# Tuning a minibinder interface against Arabidopsis PAP11

The target is probable plastid-lipid-associated protein 11, chloroplastic (PAP11), from Arabidopsis thaliana.

Target sequence: CSIFANPAQRAKRKLLELISEEDRGLRTQKDPKKRDEIVNAIESMTVIGRSSITTDDSLSATWRLLWTTEKEQLFIIEKAGLFGTTAGDVLQVIDVNKRILNNVITFPPDGVFFVRSDIDIASPQRVNFRFNSAVLRGKNWELPLPPFGKGWFENVYMDGEIRVAKDIRGDYLIVDRAPYNWTESFV

Starting binder: SPEEKLEEALEKLLEEWERLAEALMKETDPLEKAKALLRIAKALARIAVYEDRAGNYQEALALYFSAIHALFQALFELELALEQETDPSRREQLERLIKELEDKIREYFERAYQLYEKLN

Predicted starting complex, target first:
């Protein structure tokens, strides 16, 4: 019976509640105590997700950013105003079978910045990635940019709704499954 | 020819950028990262202006956006450096530099947008 949340659902609900007003992490950057609370909740999710396989076909999705500690991504979101826009949805678009990951920042109505990556599955929970290319796109124009970087992330918890990850730099990522699919082609 | 010399200079700049990018990944000091990124951005912008004046708008556009990219990354590193700095005089200097970079980004972005419209 699931009338009352089991321990896993309580931990998930607590995590989602903790991050709900953190502006995807922008407010958390200024609040180490809140950051510690969220990290502790992530460790609870890590325990729950231990031994699960989080790199199977269910990883293939358009994932939407709920919260992160990654300073570069948060900086881009915060500074969108320099370009006369605001950051919309921030996405990870993963296709395990095609071995691709696109990291995407949208700037409505027509702007997008995305980084293409190759990925490979290193373990039941770890994905290696290497950036191939980056693109900045507006309404009627597109510009390739030089990409930087490689690394890995581990999905320490994943279900039909959310994914919680840690990466090589010690940063955290919490995402949900978007109610839409994003592609490089405009729709 | 002048065009051949420019192409050789751009090739060398791109090779230098790749080496600096590798070194940048190893560097942990935000201020040193910002300095390296600013050198790259300055070089790219100078070539962008040259291509712009020569009427090579597609090349200029790509170079302006590459310079903007490097400036934006430098801006990120400068804000990290400011976060770590406690001396009021150095903080003020960093804030002034941050403002200057923001102004440069706006300037180059405006020009890049104008070039894009010329190409369409």
């Amino acid at each position: 019976c699931s009338i009352f949340a089991n321990p896993a659902q309580r931990a998930k609900r607590k995590l989602l509640e903790l991050i709900s007003e953190e502006d995807r992490g922008l407010r958390t950057q200024k609040d180490p105590k809140k950051r510690d609370e969220i990290v502790n909740a992530i460790e609870s999710m890590t325990v729950i997700g231990r031994s699960s396989i989080t790199t199977d076909d269910s990883l293939s999705a358009t994932w939407r950013l709920l919260w992160t500690t990654e300073k570069e991504q948060l900086f881009i979101i915060e500074k969108a105003g320099l370009f006369g826009t605001t950051a919309g949805d921030v996405l990870q678009v993963i296709d395990v079978n095609k071995r691709i990951l696109n990291n995407v920042i949208t700037f409505p109505p027509d702007g997008v910045f995305f980084v293409r990556s190759d990925i490979d599955i290193a373990s039941p929970q770890r994905v290696n990635f290497r950036f191939n290319s980056a693109v900045l796109r507006g309404k009627n124009w597109e510009l390739p940019l030089p990409p930087f970087g490689k690394g890995w992330f581990e999905n320490v918890y994943m279900d039909g709704e959310i994914r919680v990850a840690k990466d090589i730099r010690g940063d955290y990522l919490i995402v949900d499954r978007a109610p839409y699919n994003w592609t490089e082609s405009f729709v | 020819s002048p065009e051949e010399k420019l192409e050789e200079a751009l090739e060398k700049l791109l090779e230098e950028w790749e080496r600096l990018a590798e070194a940048l990944m190893k560097e942990t000091d935000p201020l040193e990262k910002a300095k390296a990124l600013l050198r790259i951005a300055k070089a790219l912008a100078r070539i962008a202006v040259y291509e712009d004046r020569a009427g090579n708008y597609q090349e200029a556009l790509a170079l302006y956006f590459s310079a903007i990219h490097a400036l934006f990354q430098a801006l990120f590193e400068l804000e990290l450096a400011l976060e770590q700095e406690t001396d009021p005089s150095r903080r003020e200097q960093l804030e002034r530099l941050i403002k200057e970079l923001e102004d440069k980004i706006r300037e180059y972005f405006e020009r890049a947008y104008q070039l894009y419209e010329k190409l369409n």

All structures and binding outcomes here are predictions from a modelled interface, not measurements.

## Helix 3 and the target's proline-rich loop

Step 1 tests Q73->I, which is predicted to hurt binding. In the starting design, Q73 on binder helix 3 rests against target F148, whereas isoleucine finds no steady partner. Binder W17 and A21 also lose contact with target P146 and F148, respectively. The shorter, branched side chain probably lacks the reach this position needs, and the start remains the baseline.

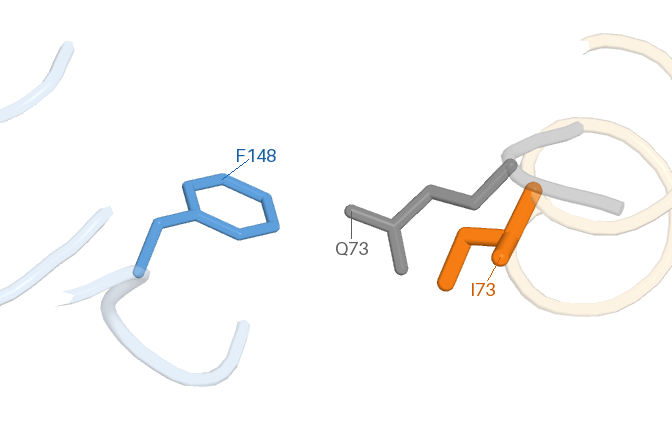
Q73->I beside target F148, with the old side chain in gray, the new one in orange and the target in blue. Here and below, any dashes link polar atoms that lie close in one sampled model; a bond that most other predictions lack is treated as absent in the text.

After H69->M in step 2, the binder is expected to hold the target about as tightly as the baseline does. Histidine and methionine both touch target L145 from helix 3, so the greasier side chain finds nothing new, and H69 stays. Binder W17 and A21 lose the same contacts as in step 1, which suggests that those losses alone do not explain the drop there.

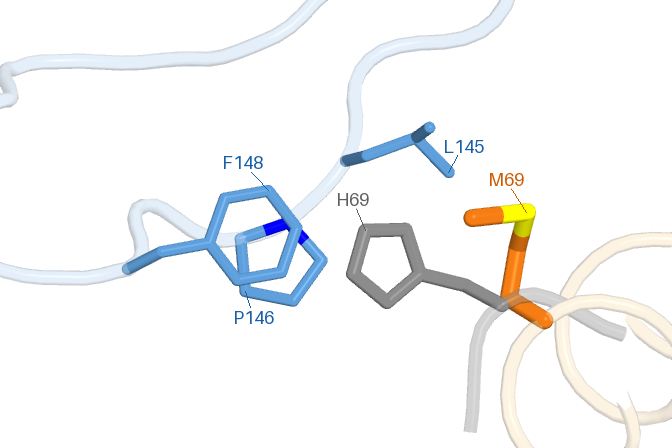
H69->M with target L145, P146 and F148.

In step 3, the H69->Y substitution enhances predicted affinity. Tyrosine keeps the contact with target L145, extends to F113, P146 and F148, and hydrogen-bonds to the P146 backbone. Binder M25 also meets target G149. The likely advantage is a large ring that covers hydrophobic surface while its hydroxyl satisfies a polar backbone group. Y69 enters the baseline.

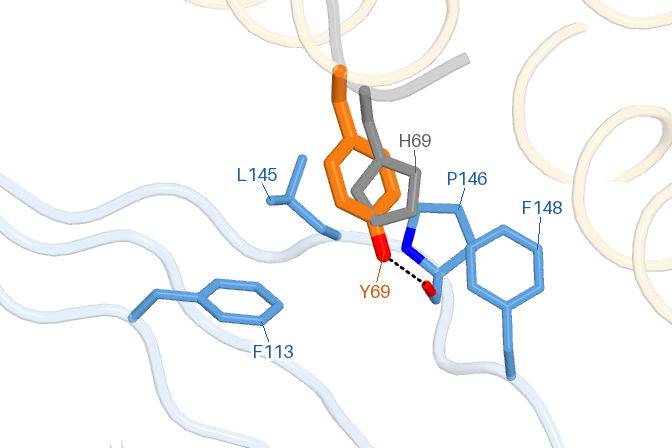
H69->Y among target F113, L145, P146 and F148.

Step 4 evaluates A62->Y, which slightly hurts modelled binding. This helix 3 alanine only grazes target L143, while tyrosine reaches target P144 and P146. However, binder F65 leaves target W141, binder Y69 leaves target F113, and binder K33 approaches the similarly charged target R169. The added bulk seems to disturb the existing fit, so A62 is retained.

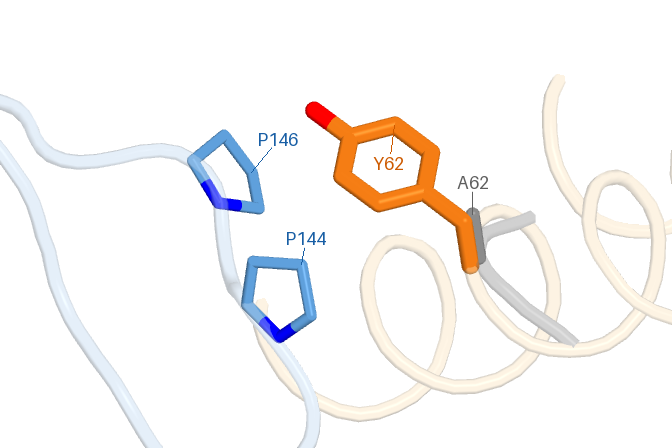
A62->Y near target P144 and P146, with the old binder laid onto the new pose.

## The binder's C-terminal end and loop-facing positions

After Y116->D in step 5, the binder is predicted to grip more tightly than the baseline. Y116, near the end of helix 4, lies against target W141, whereas aspartate only brushes N140 and W141. Binder N120 gains contact with target N140, while binder F65 and Y69 lose packing against target L143 and P146, respectively. These contacts do not readily explain the gain. D116 is carried forward.

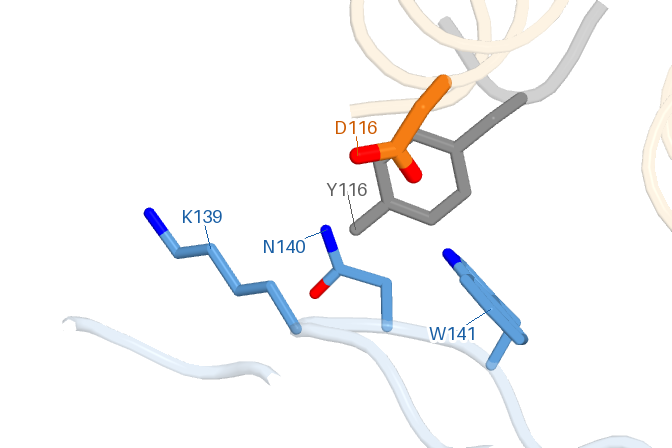
Y116->D next to target K139, N140 and W141.

In step 6, the E18->Y + N120->S pair is neutral for computed affinity. On helix 1, E18 hardly reaches target P146, but tyrosine lies along L145, P146 and P147. At the binder's tip, serine largely gives up the contact N120 makes with target N140, and binder D116 gains a hydrogen bond to target W141. The mutations could offset each other or both matter little. Neither is kept.

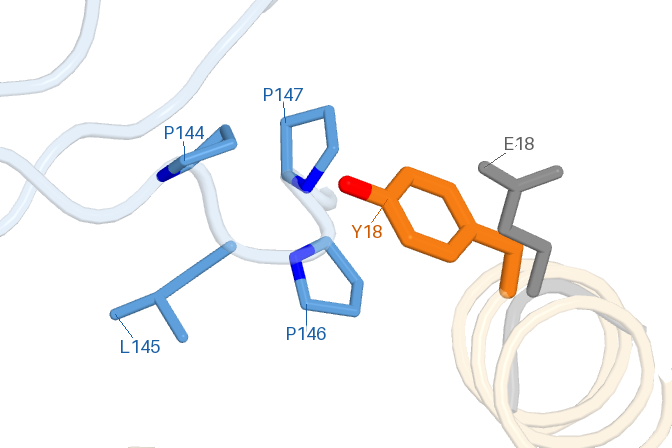
E18->Y alongside target P144, L145, P146 and P147.

Step 7 tries A62->R, which neither helps nor hurts predicted binding. Like alanine, arginine makes only glancing contact with target L143. Its flexibility may let it stay out of the way more easily than a tyrosine ring can. The baseline keeps A62.

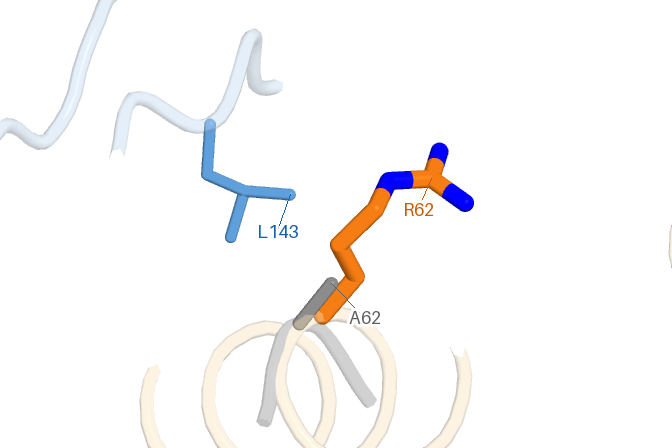
A62->R near target L143.

After E18->W + Q73->R in step 8, the modelled binder holds on slightly more tightly than the baseline. Both original residues are marginal contacts at this stage. W18 now covers target P144, L145 and P146, while R73 leans on target F148 and forms a salt bridge with target E72. Binder Y69 also regains its packing against target P146.

Both changes make chemical sense: aromatic rings sit well on prolines, and arginine offers a long nonpolar stem with a charged tip. Neither is tested alone, so the credit cannot be assigned. Both join the baseline.

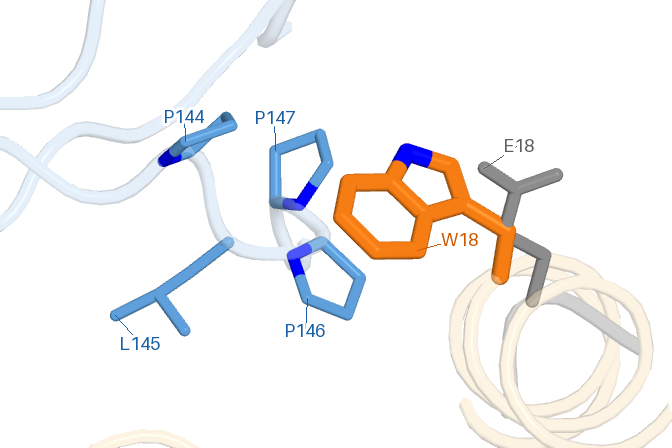
E18->W alongside target P144, L145, P146 and P147.

## The target's helical patch and the strand at L143

In step 9, the F72->W substitution greatly reduces predicted affinity. From binder helix 3, F72 nestles among target F75, I76, K79, L82 and F83, but tryptophan retains only F75 and I76. Binder Y69 loses packing against target P146 and F148, and binder E77 and E79 come close to target E72 and E78, respectively, pairing negative charges. The larger ring probably fits this patch poorly and shifts the wider interface. F72 stays.

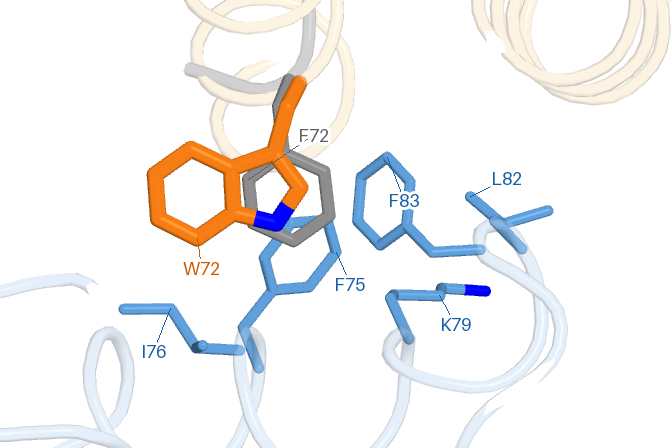
F72->W among target F75, I76, K79, L82 and F83.

Step 10 evaluates F109->I, which leaves computed binding about the same. Either side chain touches target F83 from helix 4. Binder Y113 gains packing and a backbone hydrogen bond with that same residue, but binder I105 loses touch with it, and binder L61 leaves target W141. An aromatic ring seems unnecessary at position 109, though isoleucine is not adopted.

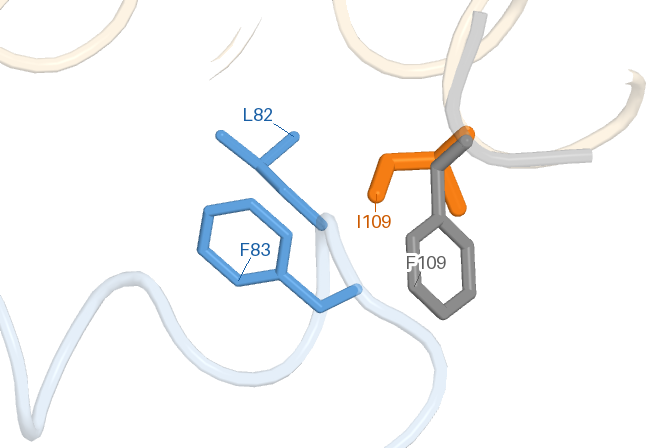
F109->I beside target L82 and F83.

After S66->Y in step 11, the binder is expected to hold on about as well as the baseline. The helix 3 serine scarcely reaches target L143 and L145, while tyrosine contacts both and hydrogen-bonds to the target P144 backbone. Meanwhile, binder W18 loses its contacts with target P144, L145 and P146. The two rings appear to compete for one surface, and S66 is retained.

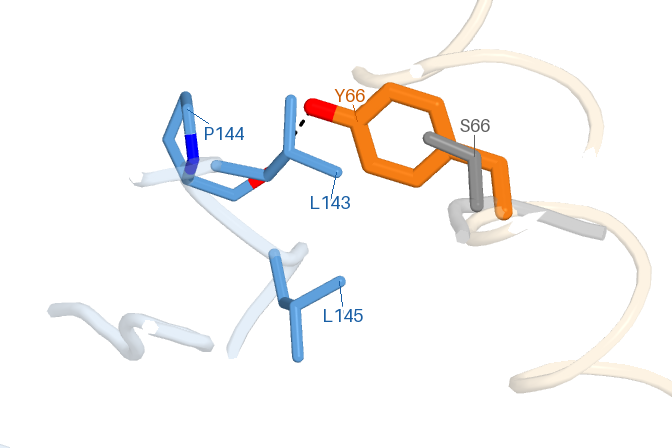
S66->Y with target L143, P144 and L145.

In step 12, the F109->M substitution slightly enhances predicted affinity. Methionine preserves the contact with target F83, and binder Y113 again gains a hydrogen bond to the F83 backbone, this time without the losses seen with isoleucine. A flexible, unbranched chain may accommodate its neighbours better. M109 becomes part of the baseline.

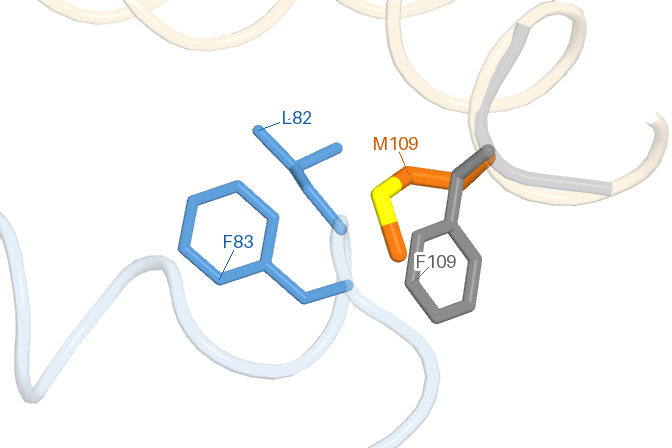
F109->M beside target L82 and F83.

## The surface around target F148

Step 13 tests M25->N, which neither helps nor hurts modelled binding. The helix 1 methionine lies against target K150, whereas asparagine hydrogen-bonds to the backbone of target G149. Binder W17 and Y69 lose packing against target F148 and P146, respectively, and the hydrogen bond from binder D116 to target W141 disappears. The trade looks roughly even, and M25 stays.

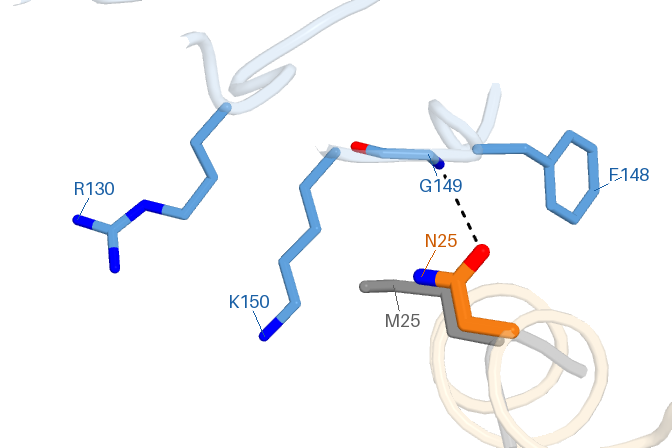
M25->N near target R130, F148, G149 and K150.

After Y69->L in step 14, the binder is predicted to hold the target more loosely than the baseline does. Leucine keeps target L145 and picks up L136, but gives up F113, P146 and the backbone hydrogen bond. Contacts with target F148 also shift, from binder W17 and L24 to E22 and M25. Together with the methionine result, this suggests that hydrophobicity alone cannot replace tyrosine's reach and hydroxyl. Y69 is kept.

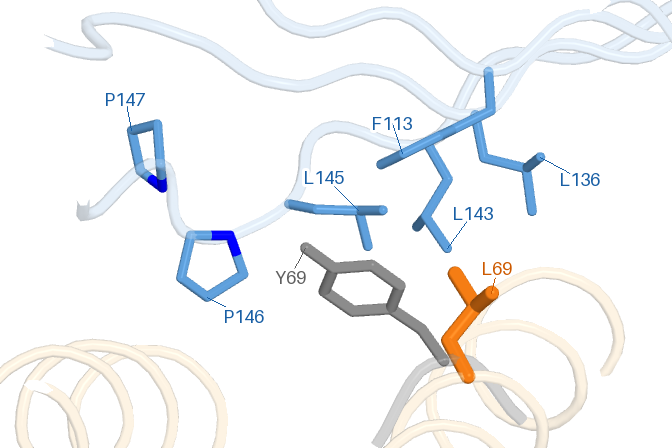
Y69->L among target F113, L136, L143, L145, P146 and P147.

## The whole interface

The best design is the one from step 12, carrying E18->W + H69->Y + Q73->R + F109->M + Y116->D. Its predicted binding is far better than that of the start.

Final binder: SPEEKLEEALEKLLEEWWRLAEALMKETDPLEKAKALLRIAKALARIAVYEDRAGNYQEALALYFSAIYALFRALFELELALEQETDPSRREQLERLIKELEDKIREYMERAYQLDEKLN

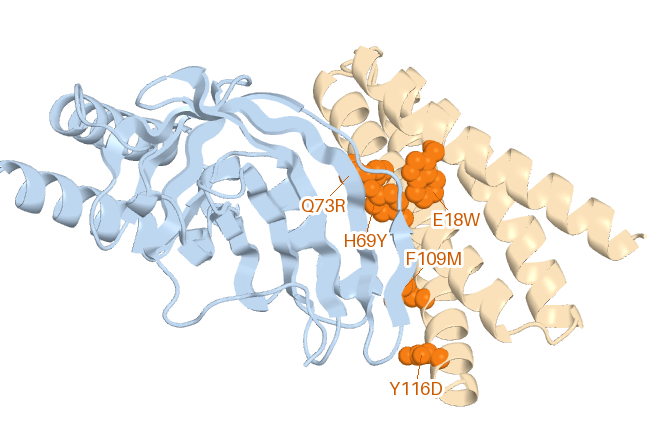
The final complex, with the target in pale blue, the binder in pale orange and side chains that differ from the start as orange spheres.

The predictions favor a binder that covers both the target's helical patch and its proline-rich loop. Against the helical patch, they prefer phenylalanine to tryptophan at binder position 72, surrounded by hydrophobic I68, L75, F76 and I105, with a slight preference for methionine at 109. Binder E83 and E102 add salt bridges to target K71 and K79, although no mutation tests them.

Against the loop, the predictions favor tyrosine at binder position 69, where it combines packing with a backbone hydrogen bond. Tryptophan at 18 and arginine at 73 add a little as a pair. Near target W141, aspartate is preferred to tyrosine at binder position 116.

The choices to avoid on the binder are tryptophan at 72 above all, then leucine at 69 and isoleucine at 73. The bulkier side chains tried at 62 and 66 bring no predicted benefit, so weigh any new contact against those it displaces.